# Exploring a minibinder interface, one substitution at a time

Our target is a hemerythrin-like domain-containing protein from Alcaligenaceae.

Here is its sequence: MNKAEIPLAQRDALTLMLDGHCAVKKLFKDFGKTADPEIREAIAHEACMTLTVLAQIEEELFYPFLRAQNPAAFGRLLDKAVVEHGVARNLIAQIQGMTSDDPLFHARVSVLGEYIGHHIEEEEGELFPKLVVLNVDLRDIAKKLQQRKEEIATVAHLA

And here is the minibinder we start from: SRRVLVARIAFHYSLHPYRASGGGPRPRASAARVGRKALAIIEDERSPEARALRREIEAFLRQ

Folding the sequences together gives this model.
Amino acid sequence: MNKAEIPLAQRDALTLMLDGHCAVKKLFKDFGKTADPEIREAIAHEACMTLTVLAQIEEELFYPFLRAQNPAAFGRLLDKAVVEHGVARNLIAQIQGMTSDDPLFHARVSVLGEYIGHHIEEEEGELFPKLVVLNVDLRDIAKKLQQRKEEIATVAHLA
Amino acid sequence: SRRVLVARIAFHYSLHPYRASGGGPRPRASAARVGRKALAIIEDERSPEARALRREIEAFLRQ
């Protein structure tokens, strides 16, 4: 989805989501480029933290707002997305309970990256275009999403 | 640059416990080892971000 072609009513919210998706995909790419176990572990945990923040703002704010706008148009897509977040959250918990010397560490992170890649493709290819086609006004929720993302990210880095 | 970001992620992770896994703080020796790996990653980087990270890691190693 081209950010410059997004109408103003959806631009800020979808740009925030597209930037988050890009950041996550780049972290999984970084993971694949390094062989060092300590560097791999650090990248994997950063990817897991980033995904957790994105899923949280979607489930707390974005998805309930979209469902309320048009339950018939969005309900099934959002239900599927929530279930997919649950699968990803389970994989994240497994990864976070491992060290990089676990023989399945690399495989679990790779599967998470592939799974999230498909989830992102569905959001960008189906949900986001539908928000534009149906002209859902996202300007107010965009502000809330940005504020909440900053709040969660600050708390997530506390010791 | 991606290399500077990766080095920063690695070093900062080595200093702070992974909260979601319930892991404890890493020993100082482990953080020093990862700090030296991070310096190697940015060895050829000359950006302000690379210089700042290098100073941070070197300050840690002097402790």

Every structure we discuss is predicted, and every effect on binding is computed from those models rather than measured.

## 1. R26L

We begin with R26L, in the binder's second helix, and predicted affinity falls. Neither the arginine nor the leucine keeps a consistent contact with the target, so the contacts do not explain the loss. The starting design remains our reference, the best design so far, on which each new step builds.

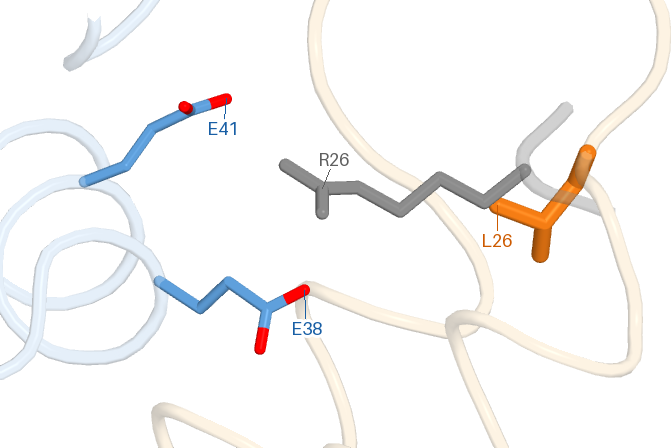
R26L is shown with target E38 and E41, with the old side chain in gray, the new one in orange and the target's residues in blue. The close-ups each come from a single predicted structure, whose polar contacts are dashed; the discussion ignores those that don't recur across predictions.

## 2. R2I

Over in the first helix, R2I is predicted to diminish binding sharply. The arginine lies against target K26 and D30, forming a salt bridge with the aspartate despite the lysine's positive charge nearby. With isoleucine, the binder cannot be placed reliably. A branched hydrocarbon presumably has little to offer this charged patch, and we keep arginine.

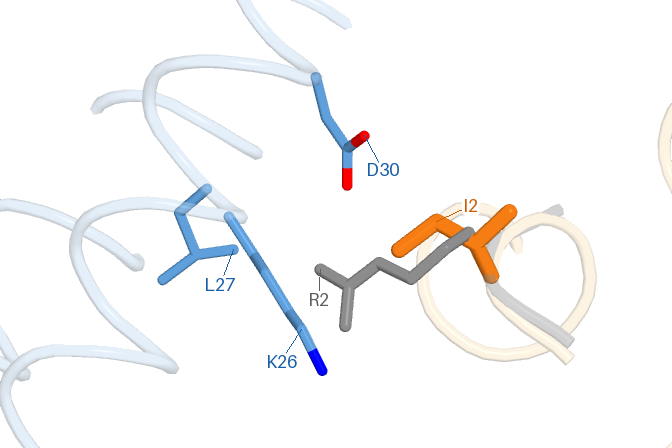
Here is R2I beside target K26, L27 and D30.

## 3. A10M

Further along that helix, A10M scores far below the reference. The alanine only grazes target I39 and A42, and methionine leaves the docking uncertain. Light contact need not mean spare room: the longer side chain may simply not fit between the helices. Alanine stays.

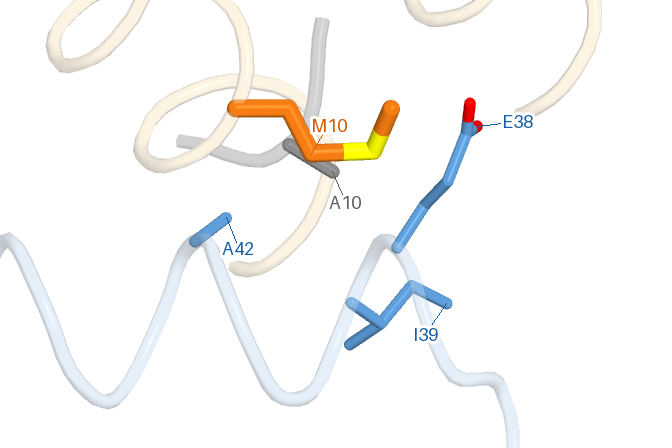
A10M appears with target E38, I39 and A42.

## 4. Y13A

One turn on, we try Y13A, and predicted affinity falls steeply. The tyrosine rests against target E41, A42 and H45 and hydrogen bonds to E41. Alanine has neither the ring nor the hydroxyl, and no convincing complex emerges. Either feature could matter, since this substitution removes them together.

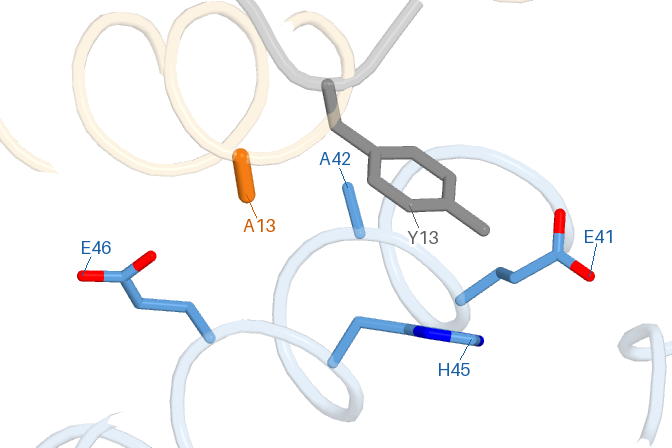
This view shows Y13A with target E41, A42, H45 and E46.

## 5. V34I

In the second helix, V34I leaves predicted binding essentially unchanged. Valine leans on target E38, and isoleucine does the same. The extra carbon seems to be accommodated without finding a new partner, so the reference keeps its valine.

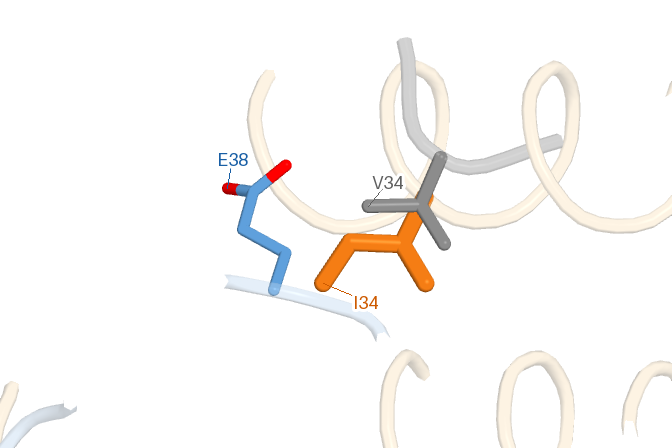
V34I is drawn next to target E38.

## 6. I9Q

Back in the first helix, I9Q is expected to make a much weaker binder. The isoleucine fits against target A42 and E46, whereas the glutamine variant has no dependable binding geometry. Remember that even glutamate has a hydrocarbon stem. This spot probably suits a compact nonpolar group better than a flexible amide.

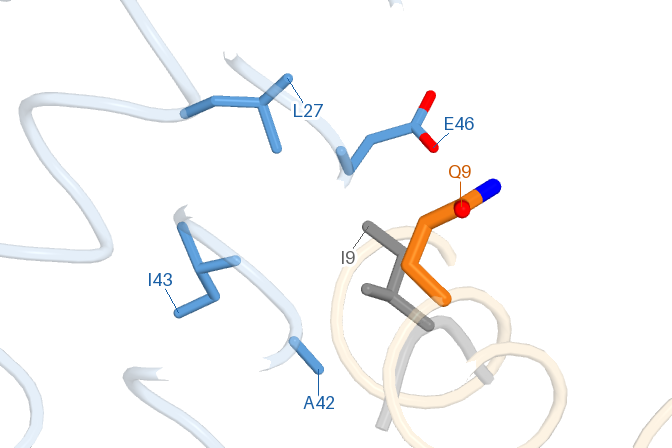
We see I9Q among target L27, A42, I43 and E46.

## 7. I9F

At the same position, I9F scores far below the reference. The phenylalanine keeps contact with target E46 and reaches L27, but loses A42, while binder V6 picks up target I43. The new contacts bring no net benefit. Shape apparently matters here as well as hydrophobicity, and we retain isoleucine.

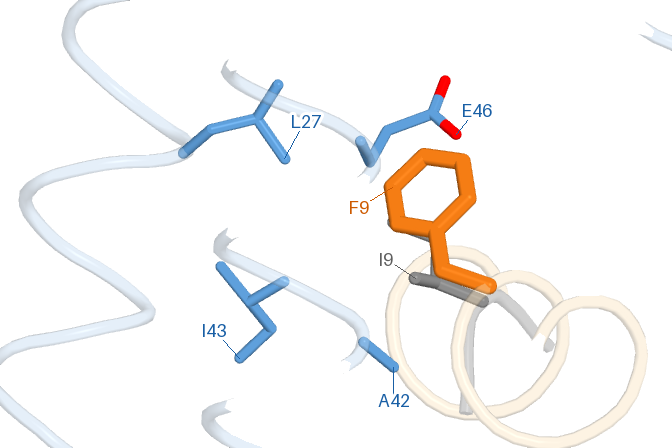
I9F is pictured with target L27, A42, I43 and E46.

## 8. R2N

We return to position 2 with R2N, which is predicted to diminish binding. Asparagine hydrogen bonds to target D30, but gives up the salt bridge and the packing against K26 and D30. The loss is milder than with isoleucine, suggesting that a short polar residue can do part of arginine's job.

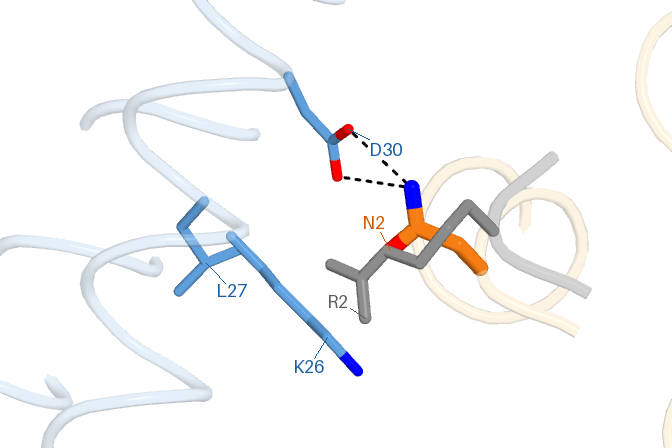
This close-up places R2N alongside target K26, L27 and D30.

## 9. K37Q

With K37Q, in the second helix, predicted affinity falls a long way. The lysine lies along target D36 and forms salt bridges with D36 and E38. Glutamine offers just a hydrogen bond to D36. A plausible reading is that the lysine's interactions are lost with too little gained in return, so the reference stands.

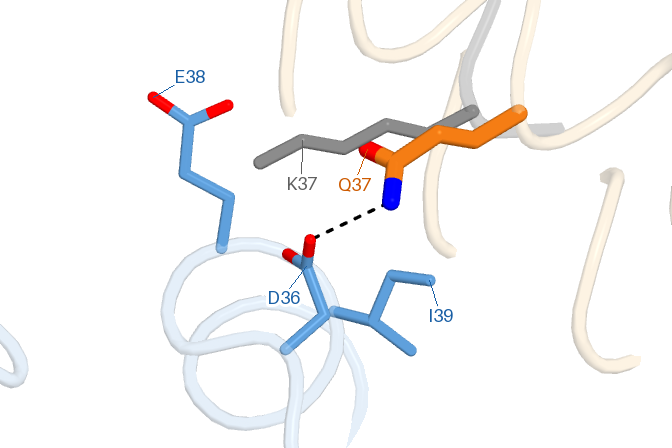
K37Q is shown with target D36, E38 and I39.

## 10. I41T

A turn further along, I41T is expected to give a far weaker binder. The isoleucine only brushes target I39, yet with threonine the model cannot settle on a bound arrangement. So faint a contact hardly explains that. Isoleucine might instead support the binder's own fold, though that is conjecture.

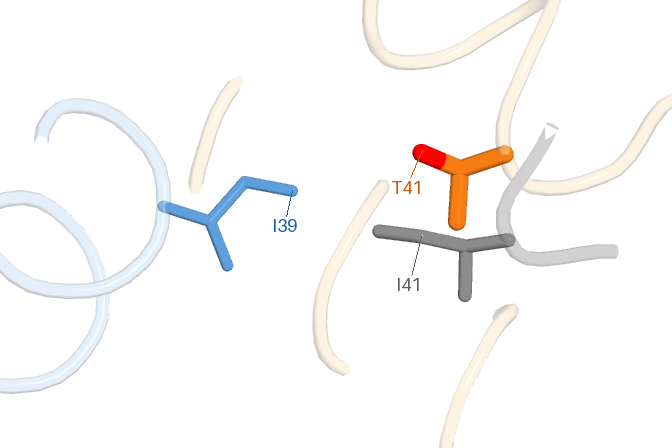
Here we have I41T and target I39.

## 11. S14W

Now comes S14W, in the first helix, and it is predicted to boost binding. The serine has no persistent partner on the target. Tryptophan spreads over target E38 and E41 and hydrogen bonds to the backbone of E38, while binder R33 gains packing against E38 too. The large ring likely spans a gap that serine cannot. We carry S14W forward in the new reference.

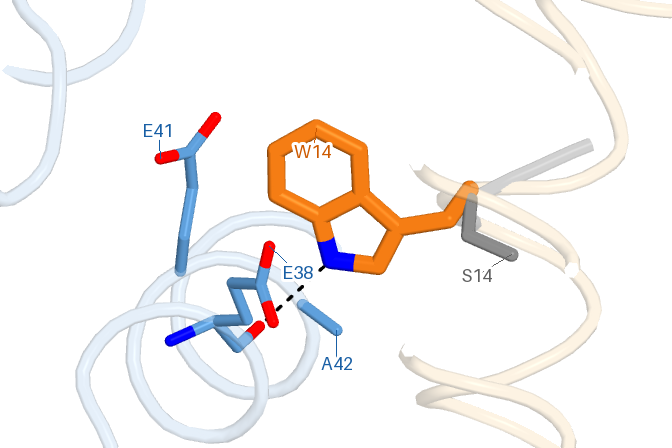
S14W is displayed with target E38, E41 and A42.

## 12. R2E

On that background, R2E scores below the reference. Glutamate still touches target D30, but the salt bridge gives way to neighboring negative charges, and the packing against K26 disappears. Elsewhere, binder R19 comes into contact with target H45, apparently without making up the difference. We stay with arginine.

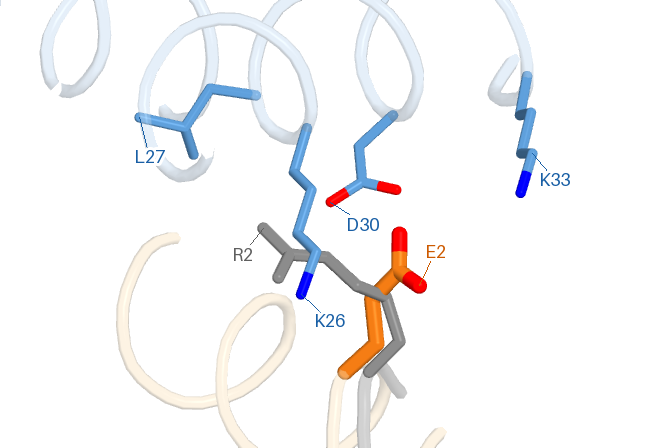
R2E appears alongside target K26, L27, D30 and K33.

## 13. W14Y

With W14Y, predicted affinity holds about level. Tyrosine preserves the packing against target E38 and the hydrogen bond to its backbone, while letting go of E41. That suggests the E38 interactions are the useful part, and that either aromatic side chain can supply them. Tryptophan remains in the reference.

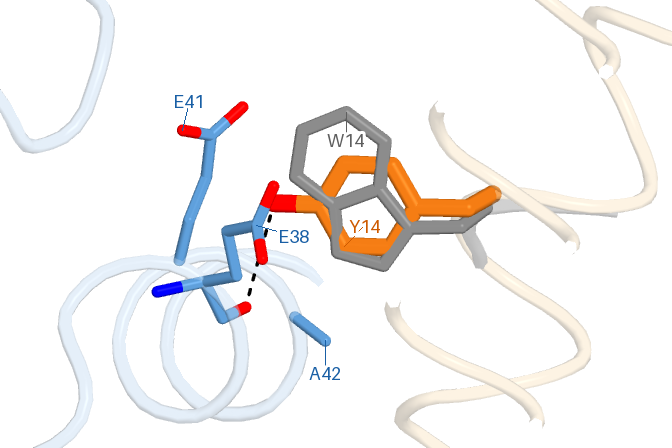
This is W14Y with target E38, E41 and A42.

## 14. Y13Q

Next door, Y13Q is predicted to diminish binding greatly. In principle, glutamine could replace tyrosine's hydrogen bond to target E41, but it has no flat ring to lay against E41, A42 and H45, and its placement on the target is unreliable. Together with Y13A, this points toward a need for the aromatic surface.

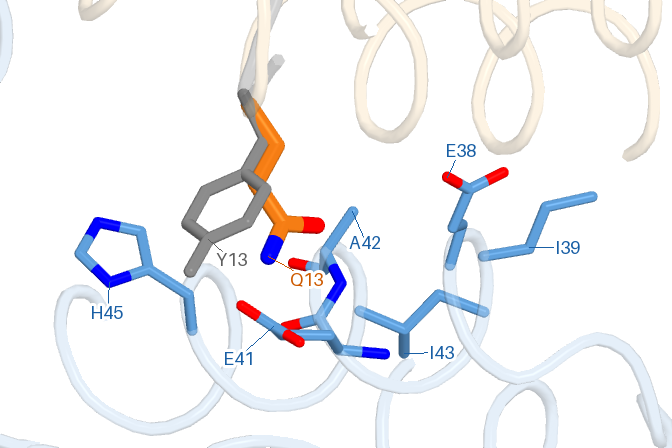
The Y13Q variant is overlaid on the earlier design's pose, with target E38, I39, E41, A42, I43 and H45 drawn.

## 15. R2H

The substitution R2H is expected to yield a weaker binder. Histidine sits against target K26 and D30, as arginine does, but makes a hydrogen bond to D30 in place of the salt bridge. Because histidine is mostly uncharged near neutral pH, the missing charge pair is a likely cause. The reference is unchanged.

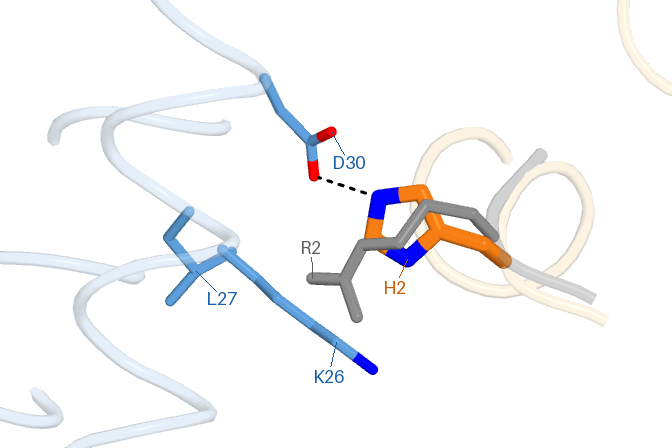
We view R2H with target K26, L27 and D30.

## 16. P17R

Toward the end of the first helix we try P17R, and predicted affinity rises. Proline makes no lasting contact with the target, whereas arginine forms a salt bridge with target E41. Binder R2 stops packing against target D30, as does binder R33 against target E38, though their salt bridges survive.

The new charge pair may explain the gain, and removing a proline may also steady the helix. This step cannot separate those effects. P17R joins S14W in the reference.

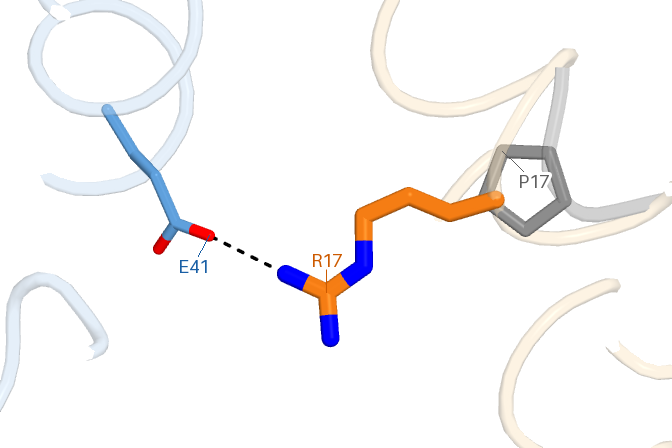
P17R is pictured beside target E41.

## 17. K37E

The charge reversal K37E scores about level with the reference. Lysine's salt bridges to target D36 and E38 vanish, and glutamate puts a negative charge near D36. However, it also touches target I39, while binder S30 gains a hydrogen bond to target E38 and binder R33 a salt bridge to target D36.

These gains, absent with glutamine, may offset the loss. A positive charge at position 37 thus looks dispensable, although the background has also changed since K37Q. With no clear advantage to glutamate, lysine stays.

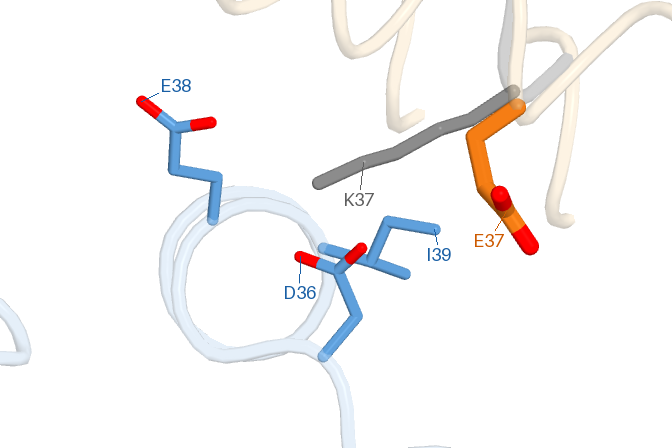
Here is K37E with target D36, E38 and I39.

## 18. V34R

With V34R, predicted affinity falls heavily. Valine rests on target E38, so you might expect arginine to find a salt bridge there, but no trustworthy complex is predicted. Perhaps the space takes a compact hydrophobic group, such as valine or isoleucine, and cannot house a long charged one.

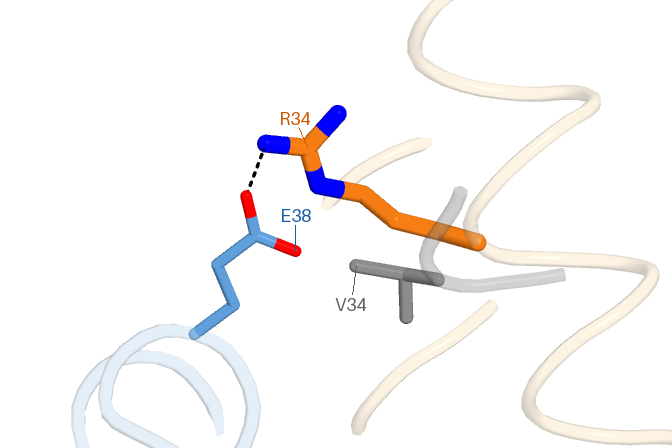
V34R is shown together with target E38.

## 19. V34K

At the same site, V34K scores far below the reference. Valine's contact with target E38 again gives way to an ill-defined binding mode. Lysine and arginine tell a consistent story: close nonpolar packing seems to count for more here than an opposite charge. We keep valine.

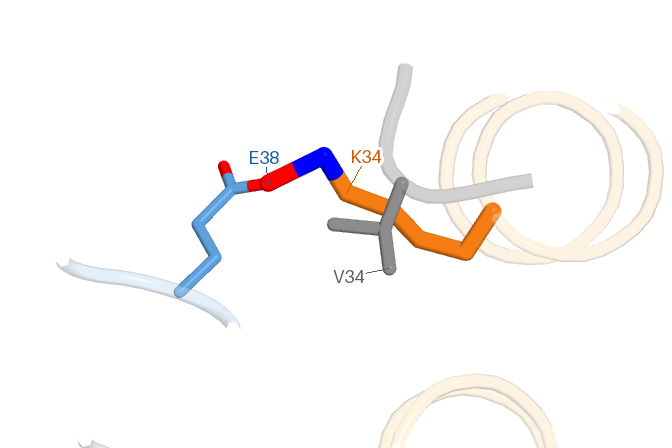
This view shows V34K and target E38.

## What this target wants from a binder

The best design overall carries S14W and P17R, and it is expected to be a much stronger binder than our starting point, with a confidently modelled interface.

Its sequence is: SRRVLVARIAFHYWLHRYRASGGGPRPRASAARVGRKALAIIEDERSPEARALRREIEAFLRQ

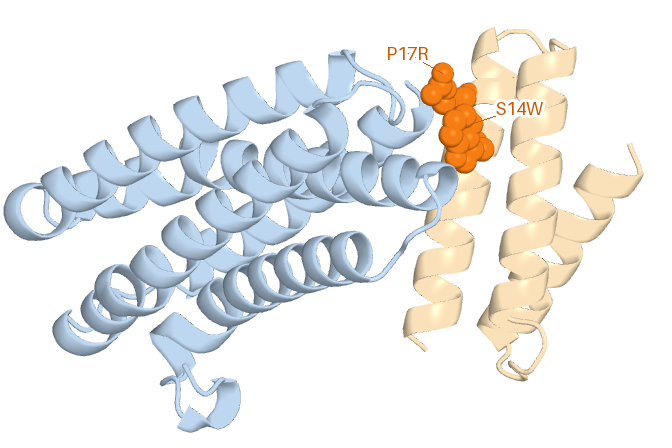
The whole final complex has the target in pale blue and the binder in pale orange, with the side chains changed by S14W and P17R as orange spheres.

The predictions favor a binder that fits closely against a largely helical, acidic surface, running through target D30, D36, E38, E41 and E46. The binder's first helix supplies most of that fit. It does best with isoleucine at position 9 against target A42 and E46, a small alanine at 10 against target I39, and tyrosine at 13 across target E41, A42 and H45. At 14, the models favor an aromatic residue that can hydrogen bond to the backbone of target E38, with tryptophan and tyrosine about equal.

Around that center, they favor well-placed salt bridges, from arginine at 2 to target D30 and from arginine at 17 to target E41. On the second helix, binder R33 and K37 meet the acidic patch at target D36 and E38. Position 37 also accepts glutamate, accompanied by rearranged contacts, while glutamine fares badly in the background tested. Position 34 suits valine or isoleucine, and isoleucine is worth keeping at 41 despite its slight contact.

The predictions argue against adding bulk at binder positions 9 and 10, making 9 or 41 polar, removing the ring at 13, or replacing the arginine at 2, especially with a hydrophobic residue like isoleucine. They also warn against long basic residues at 34. Even on this acidic target, added positive charge is favored only where it reaches a partner and leaves the central packing intact.